# Antibody mutations against a Campylobacterales cupin domain protein

The target is a cupin domain-containing protein from Campylobacterales.

Target sequence: MNIFENLNIPKVGENFEALYEKDGILIERIISSDTPDIKEYSQPYDEWLVLLKGEATLEINHEMILLEVGDTKLIKKDTPHKVISTKKGTIWLCIHLKNR

Starting Fv, with heavy chain (HC) and light chain (LC) each numbered sequentially: VH: QVQLLESGGKLVKPGGSLRLSCAASGFKFKHFPDIWIRQAPGKGLEWISYIENPSGYAIYADSLMGRFTISRDNAKNSLYLQMNSLRTEDTAVYYCARRAILSIRHPNSPSAFMHWGQGTLVTVSS VL: DIVMTQSPLSLPVTPGEPASISCRSSQSLLNLFGKNSLEWYLQKPGQSPQLLIYLASNRASGVPDRFSGSGSGTDFTLKISRVEAEDAGVYYCMQAVQPPLTFGGGTKVEIK

The two are predicted to dock like this:
């Protein structure tokens, strides 16, 4: 599978696609529209993400941060976050560390 | 060169409405909140609202939500504040301001309020 | 909301002498990058505010080196090593870690 191919860009929000899930590790490809679903997430586990294409603005623990291609971020468990803006077709890779 | 120019401030009666404008130019960054800050006569500075570009995501000070609406015209690079149901405590000089959003690549970048306009005076009085 | 408390409220200073202004926040101002998101502004009489210090200790462009900021977490200080007449005005600290962005009550510096 090529992470840059067979994209399903949603009209609104994000599409989530599981690439791997085993032993408490979930790896997802996330594809954003230009109209992200601005809602708060707060997971009981750590998430690590990298932005592979496009650009985004996140609100993490009430702070705004810009991510560009190649930027990574660890979002620790129980940290509220929102996707505020994304360029259409932005591609994320997210690793969820659910049993750590 | 960076410029911020507020306009539209005037004397209005309590219960009235007023729309403030802010023209911005010369900023180099593409991702920013636009912000309204006010200062009542003889008082300190108060942040009142912001709107994120490009999303239009807006946040208001709790006490002002519902009476004020922030908006942008991206084609004109202009910021607006619609003020309704005005009260005497809304009397202030209103400033617009813009700051960059911090990025992972530039964590030490000056994203502060480096440029201020002259402000525009709103007086709410009988 | 993060409460910002400044002291003193009024600070008369003899020209050429040092001045020190304290700012305390109700919670830590460390941002996502481990930097203290605290700013200092000066408002001279009849003027708009102007930036002095960002990220607690960085002087803004054009600010004289007699101004210095220090502190971390919840306790911050602005120092003026040798006060000059043009330093008169009201000094504000502000936290920029999260909305609502909140200012201290101000410190009026007067030249005696």
């Amino acid at each position: 599978m090529n992470i840059f191919e067979n994209l399903n860009i949603p009209k609104v929000g994000e599409n989530f696609e599981a690439l791997y899930e085993k032993d408490g590790i979930l790896i997802e490809r996330i594809i954003s529209s230009d109209t992200p679903d601005i809602k708060e997430y707060s997971q009981p586990y750590d998430e690590w993400l990298v932005l592979l294409k496009g650009e985004a603005t996140l609100e993490i623990n009430h702070e705004m941060i810009l991510l560009e291609v190649g930027d990574t971020k660890l979002i620790k468990k129980d940290t509220p976050h929102k996707v505020i803006s994304t360029k259409k077709g932005t591609i994320w890779l997210c690793i969820h560390l659910k049993n750590r | 060169q960076v410029q911020l120019l507020e306009s539209g401030g005037k004397l209005v009666k309590p219960g009235g409405s007023l729309r403030l404008s802010c023209a911005a130019s010369g900023f180099k960054f593409k991702h920013f909140p636009d912000i309204w800050i006010r200062q009542a006569p003889g008082k300190g500075l108060e942040w009142i609202s912001y709107i994120e570009n490009p999303s239009g995501y807006a946040i208001y000070a709790d006490s002002l939500m519902g009476r004020f609406t922030i908006s942008r015209d991206n084609a004109k690079n202009s910021l607006y504040l619609q003020m309704n149901s005005l009260r005497t405590e809304d009397t202030a000089v209103y400033y617009c301001a813009r700051r960059a959003i911090l990025s992972i690549r530039h964590p030490n970048s000056p994203s502060a309020f480096m440029h201020w306009g002259q402000g525009t005076l709103v007086t709410v009085s009988s | 909301d993060i409460v910002m408390t400044q002291s003193p409220l009024s600070l008369p200073v003899t020209p050429g002498e040092p001045a020190s202004i304290s700012c305390r926040s109700s919670q830590s101002l460390l941002n996502l990058f481990g930097k203290n998101s605290l700013e200092w502004y000066l408002q001279k009489p009849g003027q708009s505010p102007q930036l002095l210090i960002y990220l607690a200790s960085n002087r803004a462009s054009g600010v004289p080196d007699r101004f210095s900021g220090s502190g971390s977490g919840t306790d911050f200080t602005l120092k003026i090593s040798r006060v000059e007449a043009e330093d008169a005005g009201v000094y504000y600290c502000m936290q920029a870690v999260q909305p609502p962005l909140t200012f201290g009550g101000g410190t009026k510096v007067e030249i005696k």

All structures and binding changes here are computational predictions, not experimental observations.

## CDR-L1 and the neighboring heavy-chain loops

Applied to the starting Fv, our first template, LC L32F is predicted to disfavor binding. The ring keeps leucine's contacts with target Ile60, Glu63 and Ile65 and adds Lys73. However, LC Phe33 loses target Ile65 and LC Gln98 loses His62, so the extra bulk may unsettle its neighbors, despite some new HC contacts.

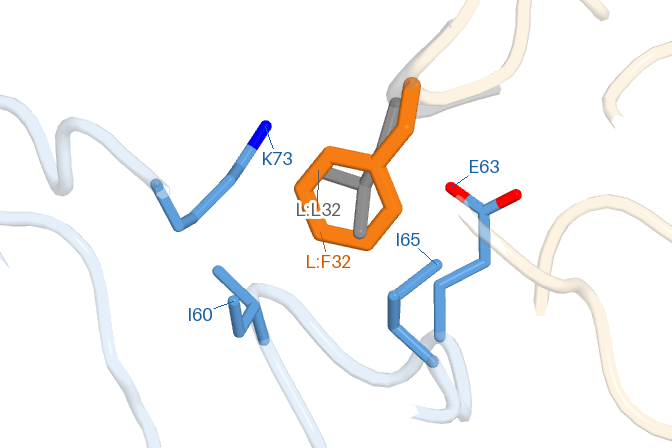
LC L32F beside target Ile60, Glu63, Ile65 and Lys73, with the old side chain gray, the new one orange and the target blue. In every panel, a dashed line is a polar contact in that particular model; the text goes by what most predictions agree on, which may be fewer bonds.

HC S55W, L102Y and S103D together make the expected binding far worse. In the template, HC Ser55 rests against target Ile84 and Ser85, while HC Leu102 and Ser103 meet target Leu66 through backbone and packing contacts, respectively. The mutant has no reliable pose, and no single mutation can be blamed.

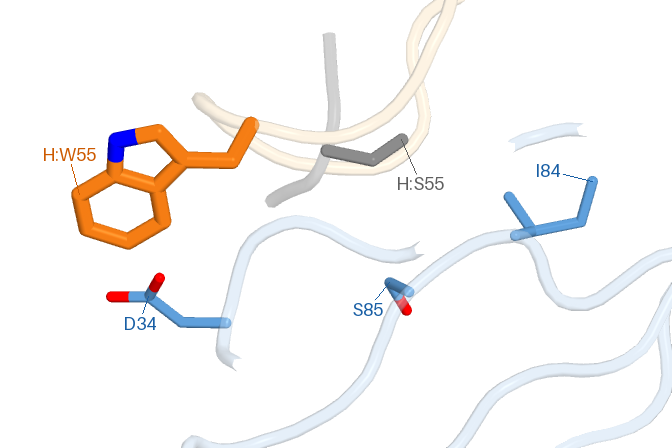
HC S55W with target Asp34, Ile84 and Ser85.

In this model, HC S103Q alone appears to leave the antibody far worse at binding. The serine sits against target Leu66, and with glutamine the complex cannot be placed with confidence. My inference is that this stretch of CDR-H3 depends on serine's particular fit.

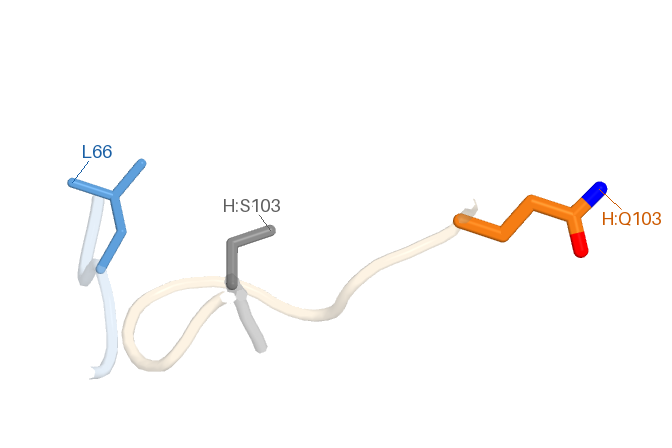
HC S103Q, overlaid on the earlier pose, with target Leu66.

Combining HC Y57W and S103A with LC L32I strongly disfavors predicted binding. HC Tyr57 normally touches target Ile38 and Ile84 and hydrogen-bonds to Lys82, using a hydroxyl that tryptophan lacks. The other mutations alter residues facing target Leu66 and Ile65. No dependable pose remains to separate their effects.

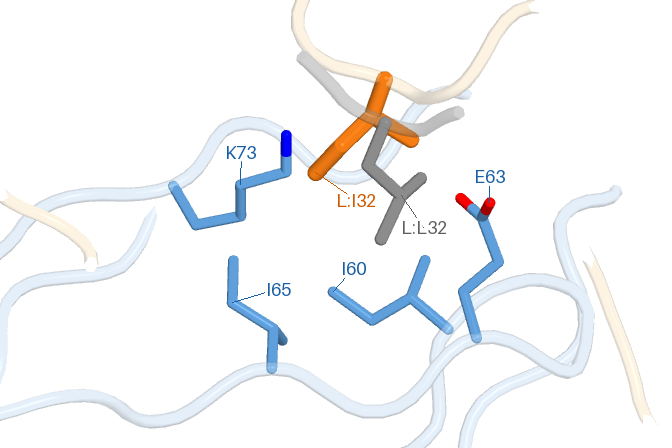
LC L32I, overlaid on the earlier pose, with target Ile60, Glu63, Ile65 and Lys73.

HC R105G with LC L32G and F33L makes the modelled binding much weaker. The arginine forms salt bridges with target Glu68 and Asp71, and both LC residues cover target Ile65. Stripping charge and hydrophobic surface together plausibly explains why no convincing complex forms.

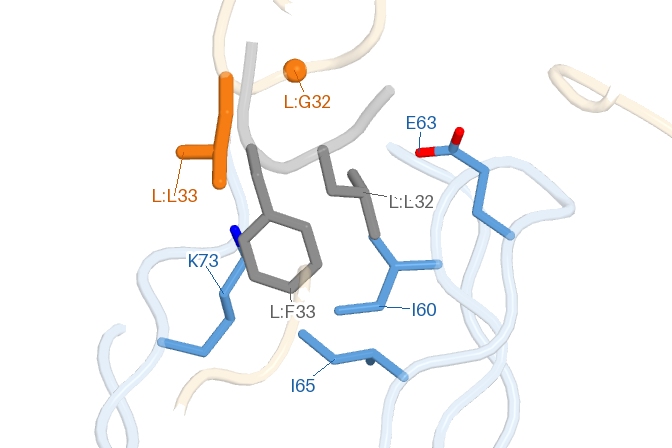
LC L32G and F33L, overlaid on the earlier pose, with target Ile60, Glu63, Ile65 and Lys73.

## CDR-H2, CDR-L3 and CDR-H3

HC P54K with LC V97I and Q98K appears to improve binding in the model. HC Lys54 keeps proline's contact with target Ser85 and adds a salt bridge to Glu55, while HC His31 loses its hydrogen bond to that glutamate. LC Ile97 sits against target Glu63, which valine only grazes, and LC Lys98 stays on His62. HC Glu52 and Ser55 also gain hydrogen bonds to target Ser85 and the Ile84 backbone, respectively. Added positive charge should suit this acidic surface, though the credit is shared. All three mutations enter the template.

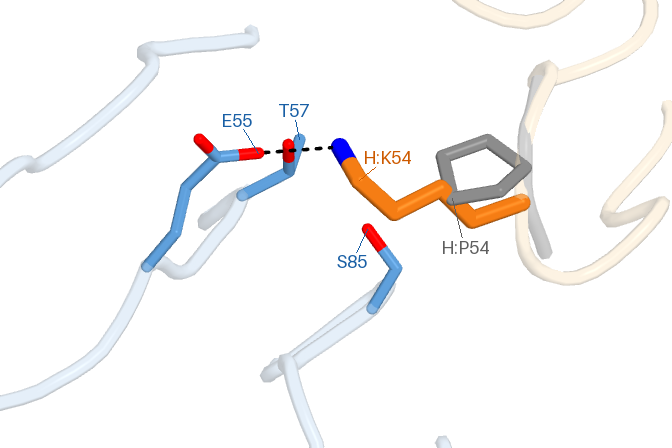
HC P54K with target Glu55, Thr57 and Ser85.

On this new template, HC Y57W plus I104K is predicted to disfavor binding heavily. The tyrosine spans target Ile38, Met64, Ile84 and Lys82, and the isoleucine touches Leu67 and Asp71. Lysine near an aspartate looks reasonable, but the pose is too uncertain to show a pairing or single out either change.

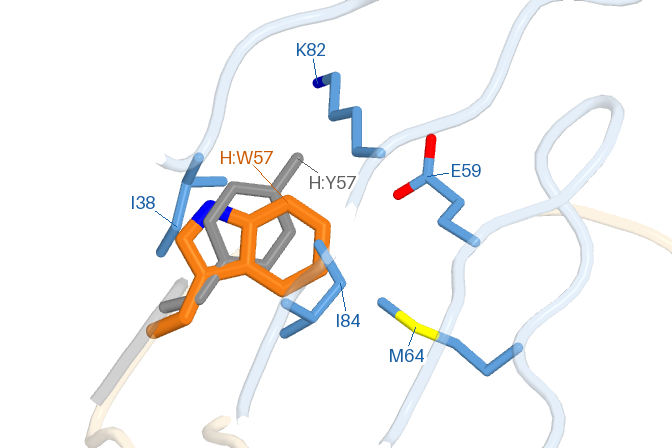
HC Y57W, overlaid on the earlier pose, with target Ile38, Glu59, Met64, Lys82 and Ile84.

HC L102F lowers the computed affinity. Both residues make the same backbone-to-backbone hydrogen bond with target Leu66, and the ring adds no contact. The contacts do not explain the loss.

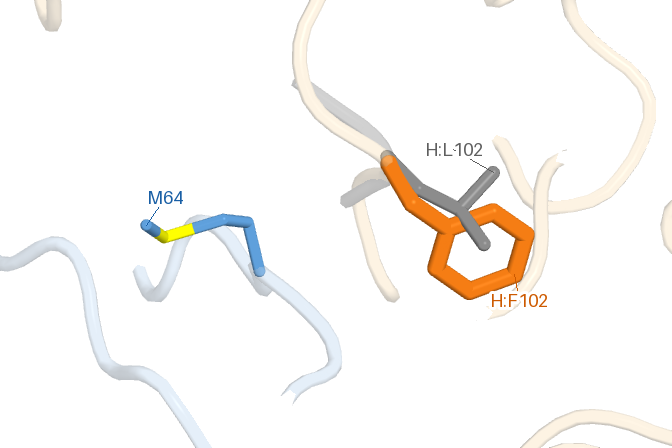
HC L102F near target Met64.

In the model, HC F113S leaves the antibody a better binder. Neither side chain touches the target consistently. Elsewhere, LC Lys98 gains contact with target Glu63 and HC Arg105 loses its bridge to Glu68. The benefit may be indirect, perhaps through how CDR-H3 is held. Ser113 joins the HC template.

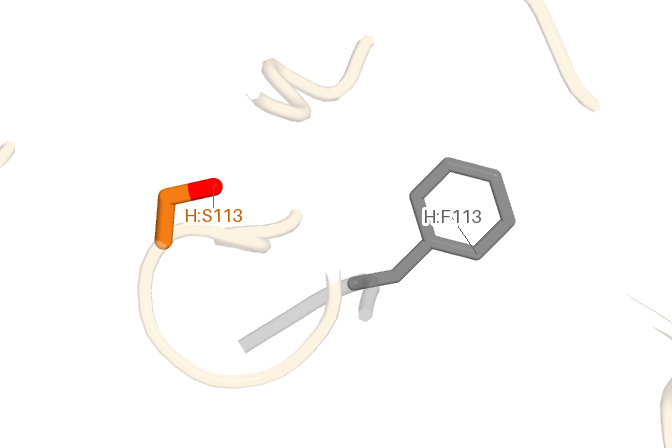
HC F113S, with the old binder overlaid on the new pose and no target residue close enough to draw.

HC S109T is predicted to be binding-neutral. This position has no steady target contact with or without the extra methyl. HC Arg105 regains target Glu68 while LC Lys98 lets go of Glu63, and the template stays as it is.

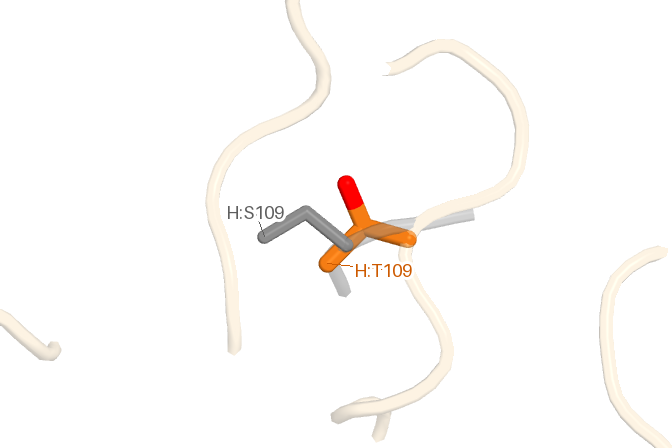
HC S109T, with no target residue close enough to draw.

## Around target Met64 and Ile84

HC S55K with Y57W makes the expected binding worse. The serine's hydrogen bond to the target Ile84 backbone disappears, along with all the tyrosine's contacts, and neither replacement finds a stable partner. The pose shifts, forming new salt bridges but also putting HC Glu52 near the like-charged target Glu59. The larger side chains probably fit this patch poorly.

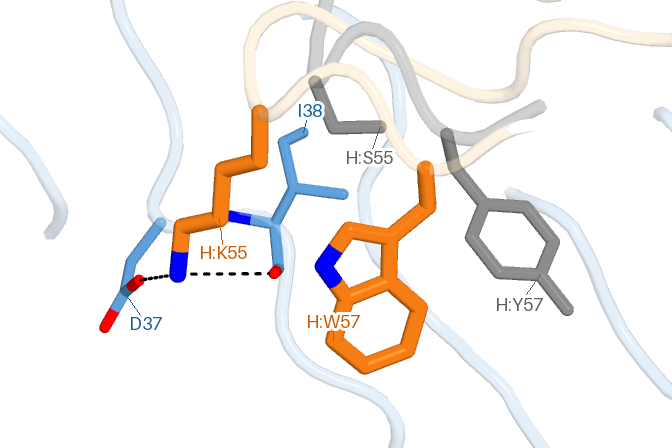
HC Y57W and S55K, with the old binder overlaid on the new pose, near target Asp37 and Ile38.

HC Y50N, Y57N and L102P together appear to weaken binding in the model. HC Asn50 loses tyrosine's contact with target Met64, and HC Asn57 only brushes Ile84. HC Pro102 retains the backbone bond to target Leu66, presumably through its carbonyl, since proline has no amide hydrogen. Lost aromatic coverage is a likely cause, although the proline could contribute.

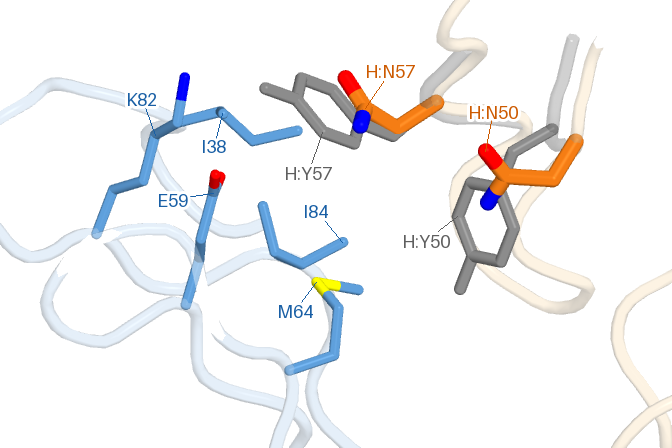
HC Y57N and Y50N with target Ile38, Glu59, Met64, Lys82 and Ile84.

## Around target Ile65 and Asp71

Applied to the template, HC I104R with LC F33Y favors predicted binding. Where isoleucine merely touches target Asp71, arginine forms a salt bridge. HC Arg105 switches from Asp71 to Glu68, so each arginine has its own acidic partner. LC Tyr33 stays on target Ile65, which HC Leu102 now also reaches. Both mutations are carried forward.

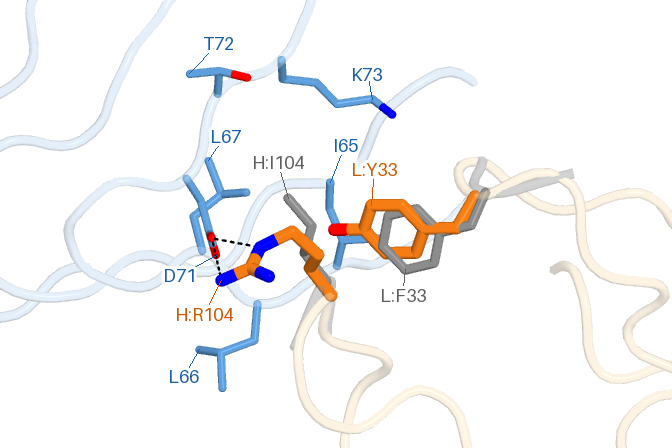
HC I104R and LC F33Y with target Ile65, Leu67, Asp71 and Lys73.

LC Y33F with N36Y makes no real difference to computed binding. Either ring at LC 33 covers target Ile65, and LC 36 makes no lasting contact before or after. HC Leu102 loses its Ile65 contact without evident cost. The template is unchanged.

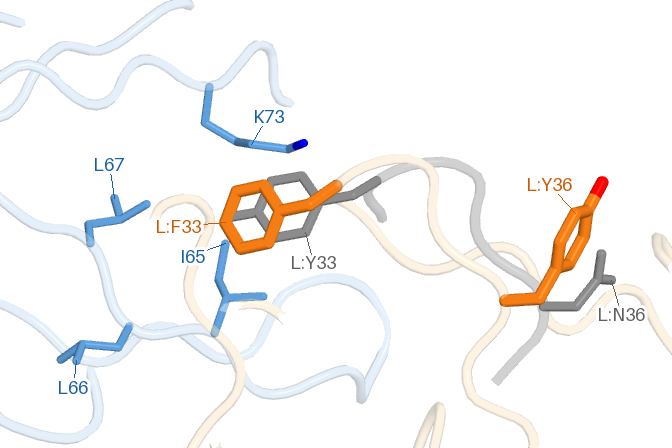
LC Y33F and N36Y with target Ile65, Leu66, Leu67 and Lys73.

LC Y33F with L101F appears to leave modelled binding no better or worse. The phenylalanine at LC 33 again meets target Ile65, LC 101 stays out of contact, and LC Pro99 picks up target Met64. The template stands. These two reversions suggest that the hydroxyl is dispensable and HC Arg104 drives the earlier gain, though neither tests that in isolation.

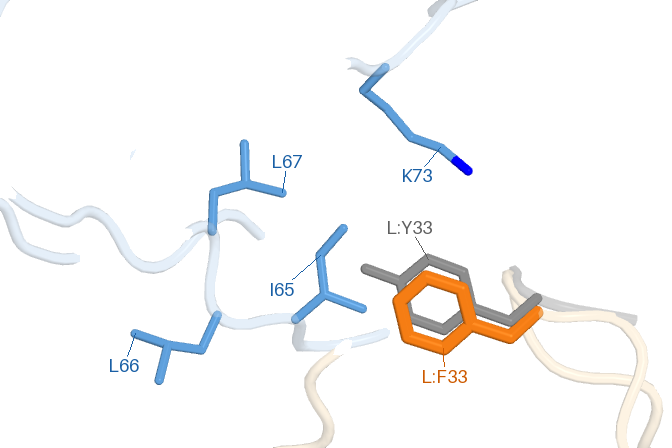
LC Y33F with target Ile65, Leu66, Leu67 and Lys73.

## CDR-H2 and CDR-L3 revisited

HC Y57Q plus LC I97F is predicted to disfavor binding sharply. In this template, the tyrosine lies against target Ile38, Met64 and Ile84 and hydrogen-bonds to Glu59 and Lys82. Glutamine manages only glancing contacts, and HC Ser55 loses its bond to the target backbone. LC Phe97 still touches target Glu63, but LC Lys98 no longer does. I suspect the missing tyrosine most, without being able to clear the LC mutation.

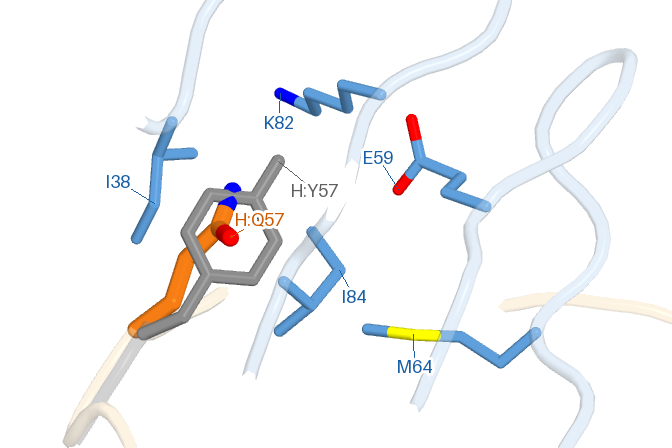
HC Y57Q with target Ile38, Glu59, Met64, Lys82 and Ile84.

HC S55D alone makes the predicted binding far worse. Serine's hydroxyl can donate a hydrogen bond to the target Ile84 backbone, whereas a charged aspartate cannot, and it finds no other partner. The pose moves, HC Glu52 loses target Ile84 and Ser85, and HC Lys54 loses its Glu55 bridge. Since the mutants with tryptophan or lysine here also fare badly, a small neutral donor seems to suit this spot.

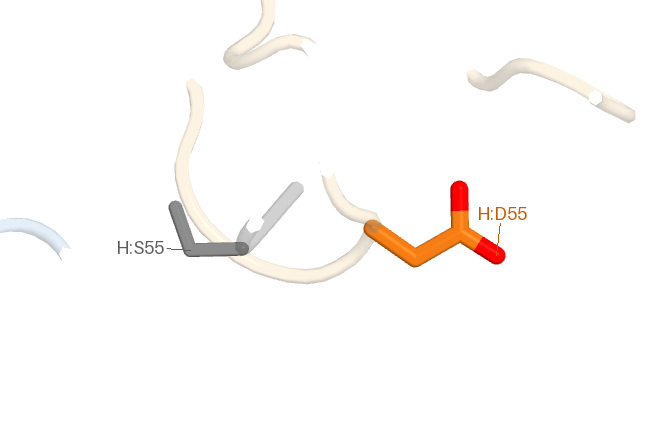
HC S55D, with the old binder overlaid on the new pose and no target residue close enough to draw.

## The whole interface

The best design carries HC P54K, I104R and F113S with LC F33Y, V97I and Q98K. It is predicted to bind far better than the starting Fv, and its interface is modelled with confidence.

Final sequence: VH: QVQLLESGGKLVKPGGSLRLSCAASGFKFKHFPDIWIRQAPGKGLEWISYIENKSGYAIYADSLMGRFTISRDNAKNSLYLQMNSLRTEDTAVYYCARRAILSRRHPNSPSASMHWGQGTLVTVSS VL: DIVMTQSPLSLPVTPGEPASISCRSSQSLLNLYGKNSLEWYLQKPGQSPQLLIYLASNRASGVPDRFSGSGSGTDFTLKISRVEAEDAGVYYCMQAIKPPLTFGGGTKVEIK

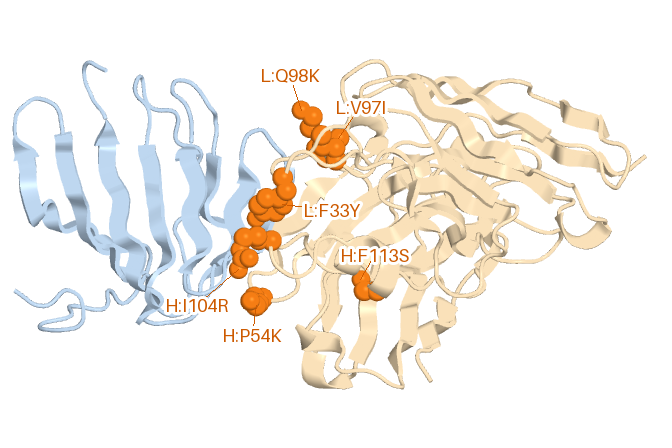
The final complex, with the target pale blue, the binder pale orange and side chains that differ from the start as orange spheres.

The predictions favor hydrophobic coverage of the target strand from Met64 to Leu66, using HC Tyr50, Ile101 and Leu102, LC Leu32 and an aromatic ring at LC 33. HC 102 also supplies a backbone bond, with serine preferred beside it at HC 103. On the adjoining patch, they favor HC Tyr57 for both its ring and its hydroxyl, with HC Ser55 and Glu52 hydrogen-bonding to target Ile84 and Ser85.

Around this core, the model favors positive charges facing target acids: HC Lys54 at Glu55, HC Arg104 at Asp71 and HC Arg105 at Glu68, with LC Ile97 and Lys98 against Glu63. Away from the contacts, it prefers serine to phenylalanine at HC 113.

The single mutations it argues against are aspartate at HC 55, glutamine at HC 103, and phenylalanine at HC 102 or LC 32. Replacing HC Tyr57 also looks risky: every mutant that does so has weaker predicted binding, although each carries other changes too.